A tyrosine flanked by an alanine and an aspartate marks a loop on the target, the large ribosomal subunit protein uL30 from Methanosarcina barkeri. The binder is a 124-residue nanobody, numbered sequentially along its chain.

Target sequence: MYAIVRLRGQVNVRYTIEDTMKMLRLHKVNHCVLVPENPHFKGMVQKVKDYVAFGKIDANTLAEILENRGRLEGDTRLTEEYIRENTAYDSIQAFAEAVVNGETTLKSVPKLKPVFRLHPPRKGHAGIKRTVQQGGELGDHGDGINALLHKMR

Starting nanobody: DVQLVESGGGLVQAGGSLRLSCAASGFTENVRKMYWGRQAPGKGREWVSGINMEDGEIAYASSVKGRFTISRDNAKNTLYLQMNNLKPEDTALYYCARRDKPSPDSPKPPDTHWGQGTQVTVSS

Predicted structure:
């Protein structure tokens, strides 16, 4: 399961990149989505790699995002009570584990928005125009995406 | 009037199997979900597996996935837990629970009803 966070805005973005961002639902900076690790989504991630941070999300990080940033249609907050009432899962943590393991999807929670509006990271980004290898934030963080997402919860 | 009565517990060697049953007073339209939980000596309650009664969605705790199977028989008002490849850490009091739908005209949270439990002991 990849998490993808948009780091760069829409100004002067090539239309092919912006079209891919629209298909990923990454319309605004600091928006975050989850995608499965298949060749289709890997290709989409590669097309947008100079505008996003991405990597493998773990269950604890997804649970934090769901707790802090989970929103339903109508912009009400996702709660553990809502998860318990509307799914077979007993907690956000159990649901997050299942999503990361590919056992269910975010769509199994009725009315849950598939895009997370994250907080800007504490102490700012390392750099939004340099790759991780160059000391910035762009591209593949691997498991390091979880540290970035934690700063943005 | 909700009653939940568990049965099928016992002593079993590691690697063995047990099938737990939970006889309920009825799978009424007011039931959101049913689930199995367990409580080991000196520990808090742990959720094991649940079933959403509206759409039949089933979920398992990661510690039991692949070994335990939840099922139901609506004609008999009975919830089952098939437990395979049992381990000593599965030793616990196993109970079934019923969570009702929220009432739109009530400020109270939905009720959860618990059975008294059935003991499962897995020897090494």
């Amino acid at each position: 399961m990849y998490a993808i966070v948009r780091l760069r805005g829409q100004v002067n973005v090539r239309y092919t990149i912006e079209d891919t961002m629209k298909m990923l639902r990454l319309h605004k900076v600091n928006h975050c989505v989850l995608v499965p690790e298949n060749p289709h989504f890997k290709g989409m991630v590669q097309k947008v790699k100079d505008y996003v941070a991405f990597g493998k999300i773990d269950a604890n990080t997804l649970a934090e995002i769901l707790e802090n940033r989970g929103r339903l249609e109508g912009d009400t907050r996702l709660t553990e009570e809502y998860i318990r009432e509307n799914t077979a899962y007993d907690s956000i943590q159990a649901f997050a584990e299942a999503v990361v393991n590919g056992e269910t999807t975010l769509k199994s929670v009725p009315k849950l928005k598939p895009v997370f509006r994250l907080h800007p990271p504490r102490k700012g980004h390392a750099g939004i125009k340099r790759t991780v290898q160059q000391g910035g934030e762009l591209g593949d963080h691997g498991d390091g995406i979880n540290a970035l997402l934690h700063k943005m919860r | 009037d909700v009653q939940l009565v568990e049965s099928g517990g016992g002593l079993v060697q590691a690697g063995g199997s047990l099938r737990l049953s939970c006889a309920a007073s009825g799978f009424t339209e007011n039931v959101r979900k049913m689930y199995w939980g367990r409580q080991a000596p000196g520990k808090g309650r742990e959720w094991v597996s649940g079933i959403n009664m509206e759409d039949g969605e089933i979920a398992y705790a990661s510690s039991v996935k692949g070994r335990f199977t939840i099922s139901r028989d609506n004609a008999k008002n009975t919830l089952y837990l098939q437990m395979n490849n049992l381990k000593p850490e599965d030793t616990a009091l196993y109970y079934c629970a019923r969570r009702d739908k929220p009432s739109p005209d009530s400020p109270k949270p939905p009720d959860t009803h618990w059975g008294q439990g059935t003991q499962v002991t897995v020897s090494s």

That tyrosine is the target's Y89, and its loop, T87 to D90, follows a helix bearing E81, R84, E85 and N86. All structures and binding outcomes here come from computation, and none has been measured. Each candidate adds mutations to the best design so far, initially the starting nanobody, which cannot be placed on the target with confidence.

The first candidate carries E57F, exchanging an acidic CDR2 residue with no assignable contacts for an aromatic one. The prediction for E57F puts its effect on binding at nil. The nanobody still has no reliable placement, and the mutation is dropped.

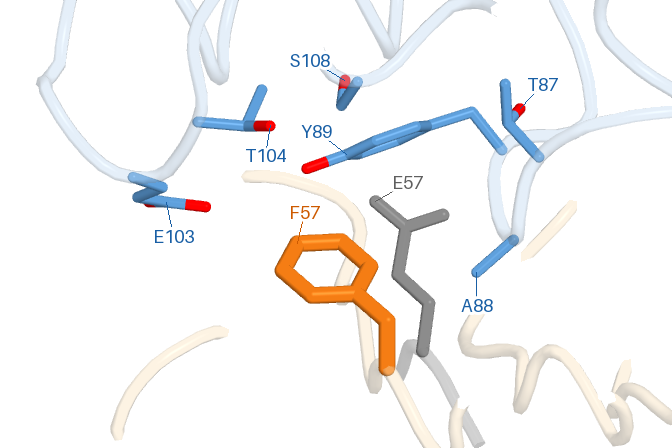
E57F is shown with the old side chain in gray, the new one in orange and target residues, including T87, A88 and Y89, in blue. These views use one predicted model apiece and draw its polar contacts as dashes; only those that persist from model to model count as bonds in the text.

K33H, P102R and P110Y replace a CDR1 lysine and two CDR3 prolines, none with a known partner. Once they are made, the binder is expected to grip the target about as poorly as the start does. No dependable contacts emerge, and the original residues stay.

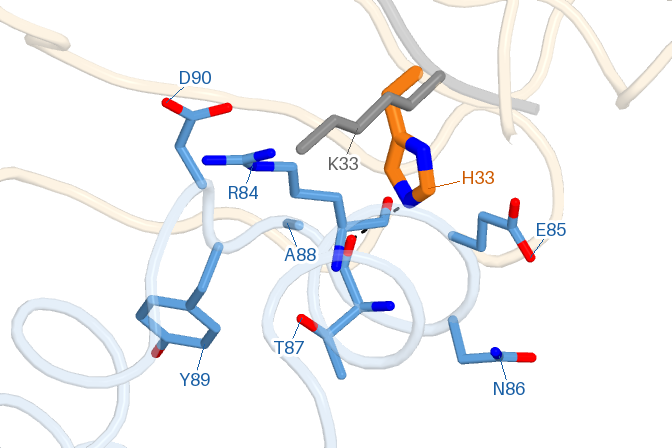
K33H is shown with the target stretch from R84 to D90.

A59Y puts a large ring in place of a CDR2 methyl group whose position against the target is uncertain. The variant's modelled engagement likely remains steady, at the same poor level. The added bulk does not settle the nanobody anywhere, so A59 is retained.

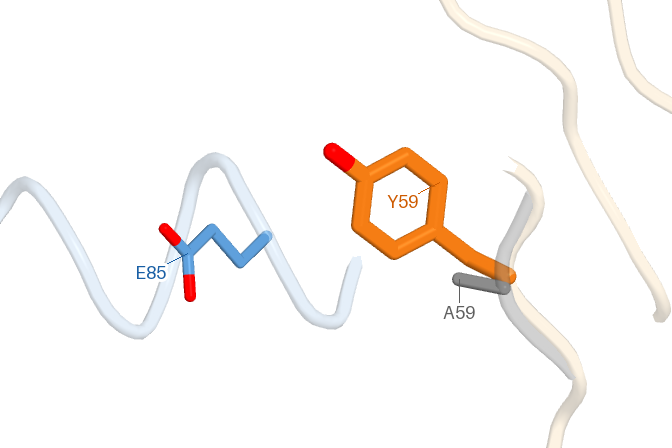
A59Y appears with target E85, with the old binder laid onto the new pose.

E29D, E57L and K108R alter one residue in each CDR, all without established contacts. If they go ahead, the starting design is predicted only to be matched as a binder. Removing a negative charge alongside two conservative swaps leaves the placement unresolved, and none is kept.

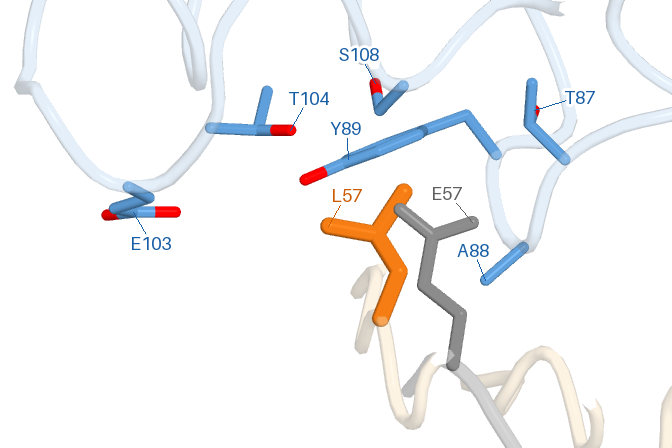
E57L is drawn with target residues including T87, A88, Y89 and E103.

R32K shortens a CDR1 arginine that has no defined partner, preserving its positive charge. On inspection, R32K does not move predicted binding. The complex is as uncertain with an amine here as with a guanidinium group, and the start stands.

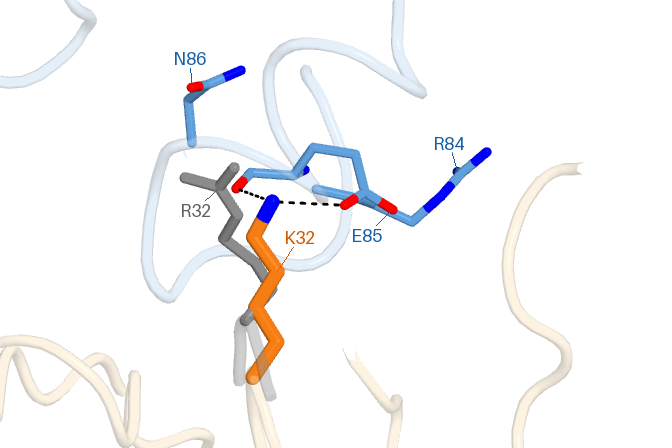
R32K is shown with the target's R84, E85 and N86.

The next candidate combines E29D and R32K in CDR1, D55N in CDR2 and D111P in CDR3, again with no trustworthy contacts to begin from. All told, it is computed to bind about the same as the start. Losing two acidic side chains yields no clear interface, and the set is left behind.

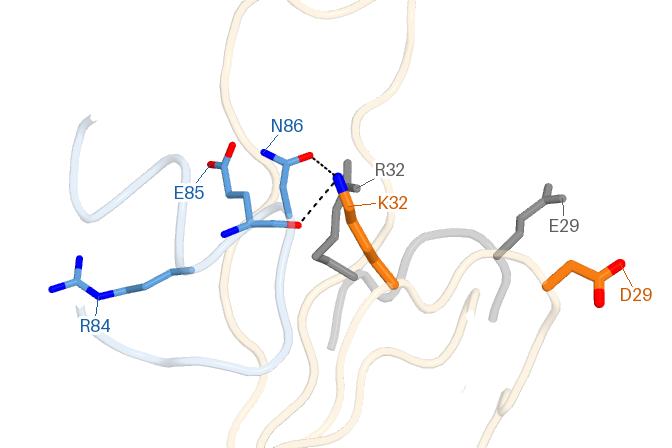
R32K and E29D appear with target residues R84, E85 and N86.

E57L and I58T change neighbors in CDR2 while K108R changes CDR3, and what the old residues touch is unknown. The predicted effect on binding is null. Moving the hydrophobic side chain from position 58 to 57 gives an equally poor candidate with no settled position, so it is not adopted.

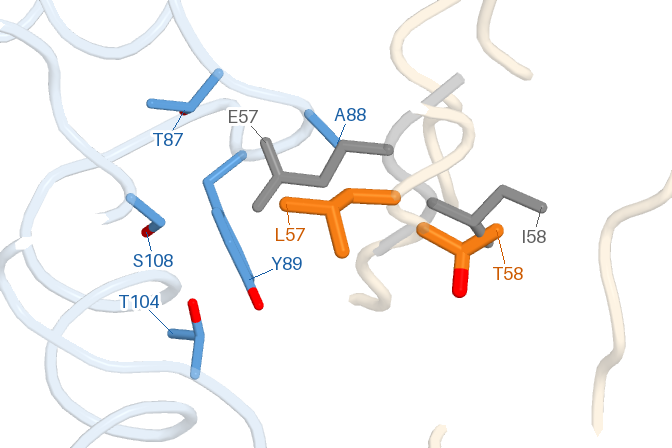
E57L and I58T are drawn with the target's T87, A88, Y89, T104 and S108.

G50I and I58L in CDR2 come with P102N in CDR3, replacing residues with no identifiable target neighbors. With these in place, the binder is expected to hold the target as poorly as before. The extra hydrophobic bulk at position 50 finds no reliable partner, and the start remains the reference.

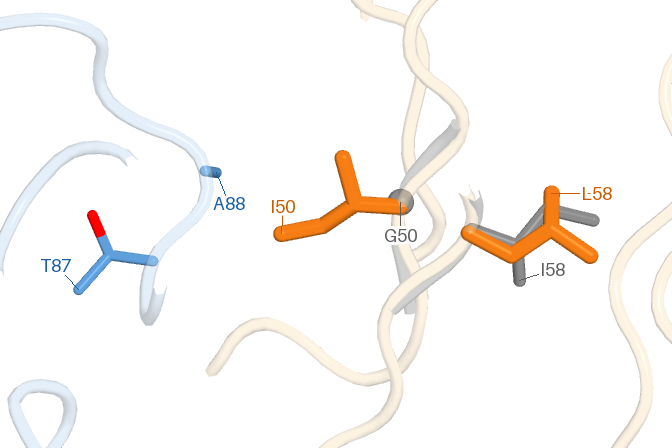
G50I and I58L appear with target T87 and A88, the old binder overlaid on the new pose.

I58T joins D105Y, P110G and D111P, which add a ring to CDR3 and shift a proline along by one place. None of the outgoing residues has an assignable contact. Predicted engagement likely stays as poor as it was. The reworked loop brings no credible docking arrangement and is discarded along with I58T.

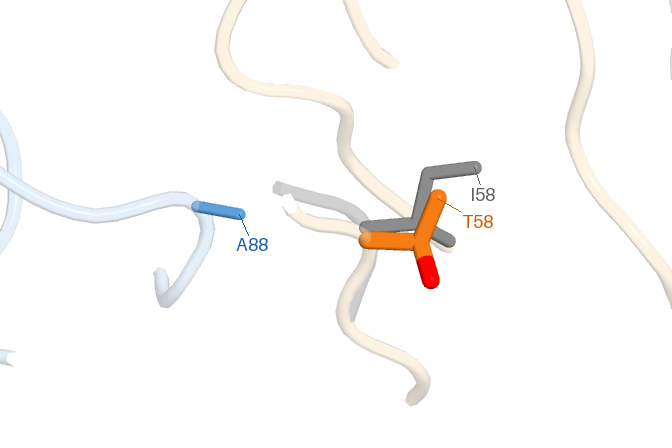
I58T is shown with the target's A88.

E57R reverses a CDR2 charge, accompanied by K108R, P110G and D111E in CDR3, all at positions with undetermined contacts. With these mutations, the start is merely matched in predicted binding. Although the target carries many acidic residues, added positive charge does not locate the nanobody, and nothing carries forward.

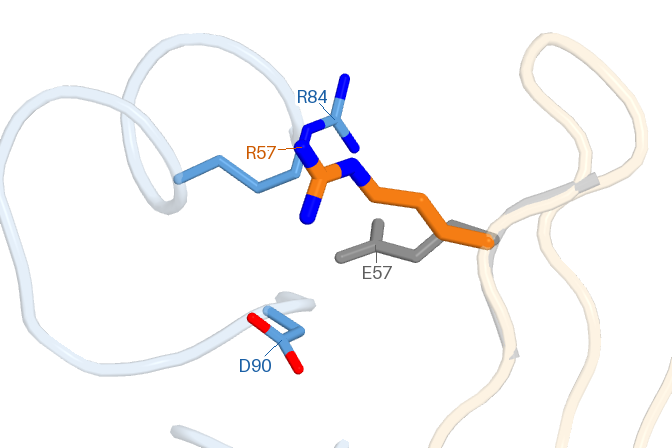
E57R is drawn with target R84 and D90, the old binder superimposed on the new pose.

N52L replaces a CDR2 asparagine, also without a known partner, with a hydrophobic residue of similar size. On inspection, N52L greatly improves predicted binding. The nanobody now takes a definite position, with L52 resting against the target's T87.

Because this mutation comes alone, the gain belongs to it. A plausible reason is that leucine can cover the threonine's methyl group without the cost of burying a polar amide, which needs hydrogen-bond partners once water is excluded. This candidate becomes the best design so far.

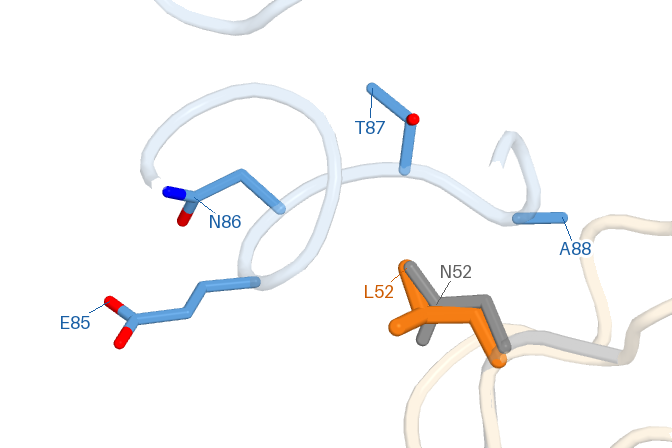
N52L is shown with target residues E85, N86, T87 and A88.

On that background come E29D, R32K and D55N. The binder's R32 hydrogen-bonds to the backbone of target E85, while its E29 and D55 make no lasting contact. Overall, the variant is predicted to bind about as well as the best design so far.

K32 now hydrogen-bonds to and lies against target N86, and the other two new residues stay unengaged. Binder K33 also meets target R84, and binder K65 forms a salt bridge with target E103. These additions bring no clear benefit, perhaps because exposed polar groups are already well served by water. The set is not kept.

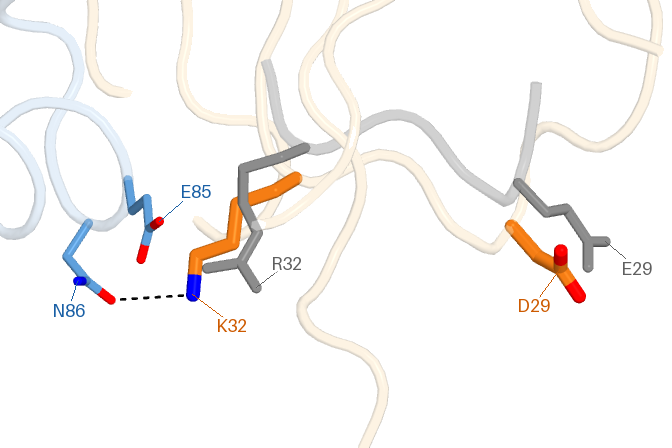
R32K and E29D are shown with the target's E85 and N86.

N30S trims a CDR1 residue that has no steady hold on the target. Its computed effect on binding is essentially null. S30 is likewise free of the target, though salt bridges appear from binder R32 to target E85 and from binder K65 to target E103. Extra charge pairs again seem to count for little, and the candidate is set aside.

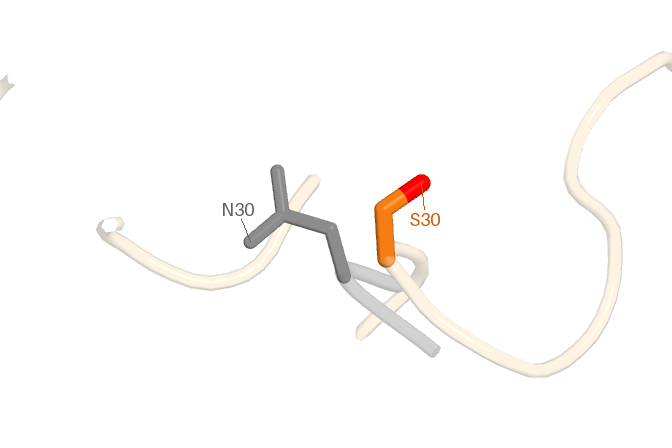
N30S is shown with no target residue near enough to draw.

T28L, R32K and P110G come next. Beforehand, binder T28 has no stable contact, R32 bonds to the backbone of target E85, and P110 grazes that same glutamate. Once the mutations are made, the predicted grip is about as tight as that of the best design so far.

K32 keeps the backbone bond and leans on E85, while L28 and G110 have no regular partner. The binder's P109 now lies against E85, possibly making up for the proline lost next door. The design with N52L alone stays in place.

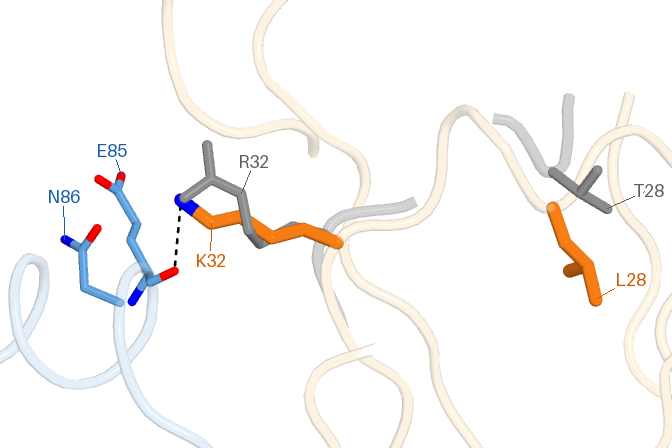
R32K and T28L appear with target E85 and N86.

R32K and P110G are then paired with S103P, at a CDR3 serine that makes no persistent contact. As before, R32 starts out bonded to the backbone of target E85, with P110 just reaching that residue. Modelled engagement likely holds steady.

K32 preserves the bond, G110 brushes E85, and P103 stays unengaged. Binder P109 settles against target E81 and E85, and binder K65 pairs with target E103, but the salt bridge from binder R99 to target E81 is lost. The gains and the loss may offset each other, and the candidate is not retained.

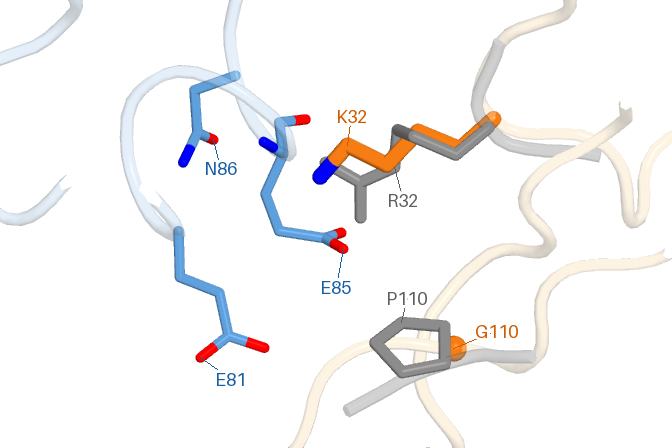
R32K and P110G are drawn with the target's E81, E85 and N86.

E57L and I58T in CDR2 are combined with S103P and D105Y in CDR3. Binder E57 lies against target T87 and A88 and hydrogen-bonds to the A88 backbone. I58 only skims A88, and neither CDR3 residue has a steady contact. If these mutations go ahead, the best design so far is predicted to remain the slightly better binder.

L57 hardly reaches A88, T58 skims it as before, and the new CDR3 residues find no partner. Leucine's side chain cannot hydrogen-bond, so the lost hold at position 57 is a reasonable suspect, though it is not tested alone. A new salt bridge from binder R32 to target E85 and contact between binder K33 and target R84 apparently do not compensate. All four mutations are dropped.

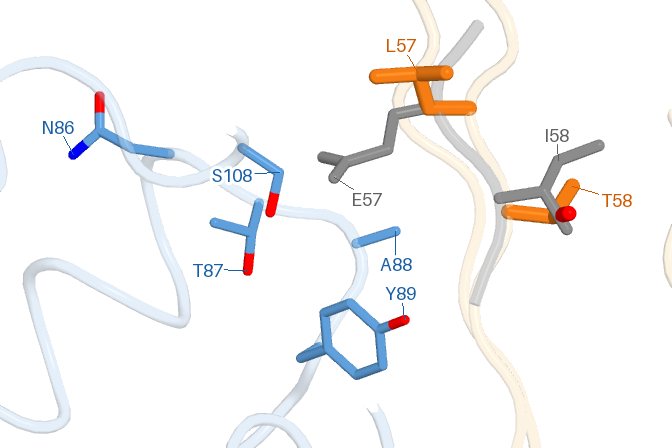
E57L and I58T are shown with target N86, T87, A88, Y89 and S108.

Another candidate carries R32K, D55N, D105G and K108R. Of the old residues, only R32 consistently reaches the target, through its bond to the E85 backbone. All told, this variant is predicted to bind slightly more strongly.

K32 makes the same bond and the other three remain without steady partners, so direct contacts do not explain the gain. Removing two aspartates may ease long-range repulsion from this acidic part of the target, but no single mutation can be credited. All four join N52L in the best design so far.

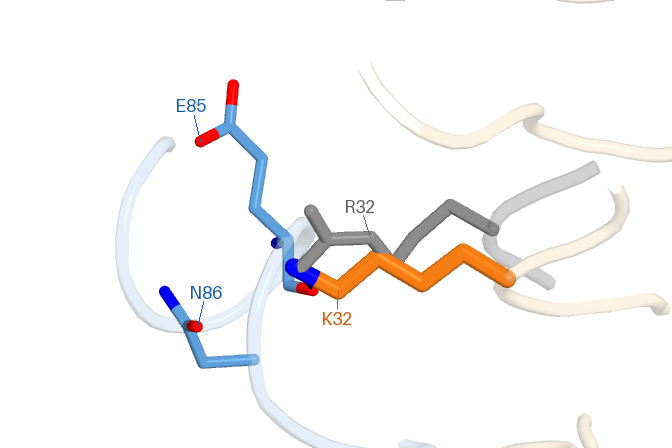
R32K appears with target residues E85 and N86.

N30S, P110G and T112V are applied to that design, in which binder P110 rests on target E85 while N30 and T112 have no lasting contact. The prediction lists their combined effect on binding as slightly favorable.

None of the new residues holds the target, but the interface shifts elsewhere. Binder K32 gains a hydrogen bond to target N86, binder R99 presses on target E85, and binder P109 meets target E81, while L52 gives up a contact with target A88. Glycine may let CDR3 settle differently against the helix. However, N30S alone and other combinations containing P110G made no clear difference, so the cause could equally involve T112V or the new background. All three are kept.

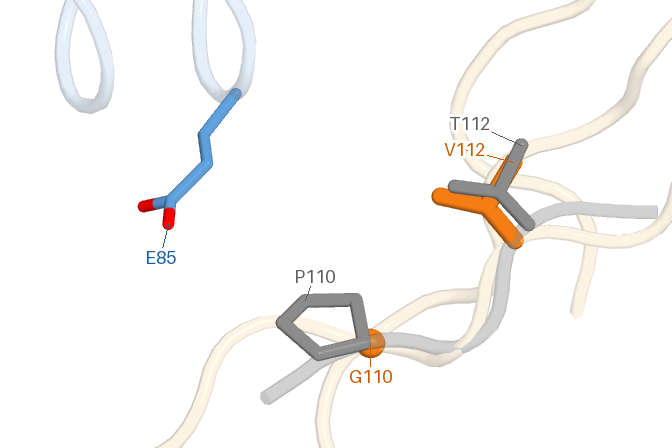
P110G and T112V are shown with the target's E85.

This candidate is the best overall, carrying N30S, R32K, N52L, D55N, D105G, K108R, P110G and T112V. It is predicted to bind far better than the start, with moderate confidence in the modelled interface.

Final nanobody: DVQLVESGGGLVQAGGSLRLSCAASGFTESVKKMYWGRQAPGKGREWVSGILMENGEIAYASSVKGRFTISRDNAKNTLYLQMNNLKPEDTALYYCARRDKPSPGSPRPGDVHWGQGTQVTVSS

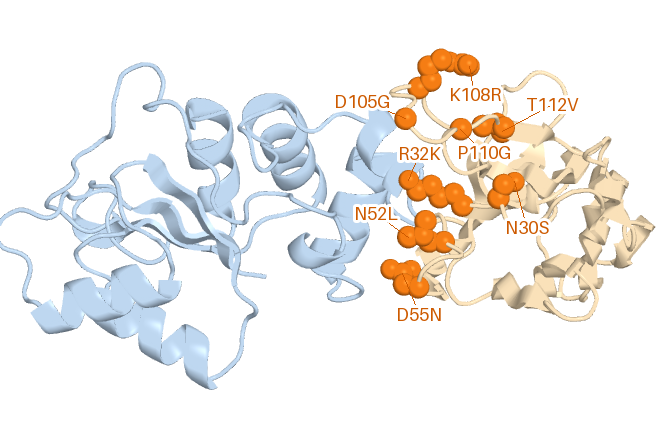
The whole final complex shows the target in pale blue, the binder in pale orange and the side chains that differ from the start as orange spheres.

The predictions favor a binder that covers the end of the target's E81 to N86 helix and the loop through Y89. Their clearest preference is for leucine over asparagine at binder position 52, where it finally lies against target N86 and T87. Nearby, the binder's small A59 fits against target A88 and Y89, and its aromatic framework residue W47 covers target Y89 and D90.

Around that packing, the model favors polar residues that reach the target's backbone. Binder K33 bonds to the main chain of target R84, T87 and Y89, and binder E57 to that of target A88. At binder position 32, either lysine or arginine can bond to the backbone of target E85. The binder's P109 supplies a compact ring against target E81 and E85, while its basic R99 and K65 pair with target E81 and E103 respectively, although R99 also sits near the like-charged target R84. Most of these roles are read from the model without being tested individually.

The predictions argue for caution in giving up the hydrogen-bonding side chain at binder position 57, and against counting on extra salt bridges, which repeatedly appear without a gain. They favor hydrophobic packing at position 52 first, with smaller gains expected from combined mutations around the edge of the interface.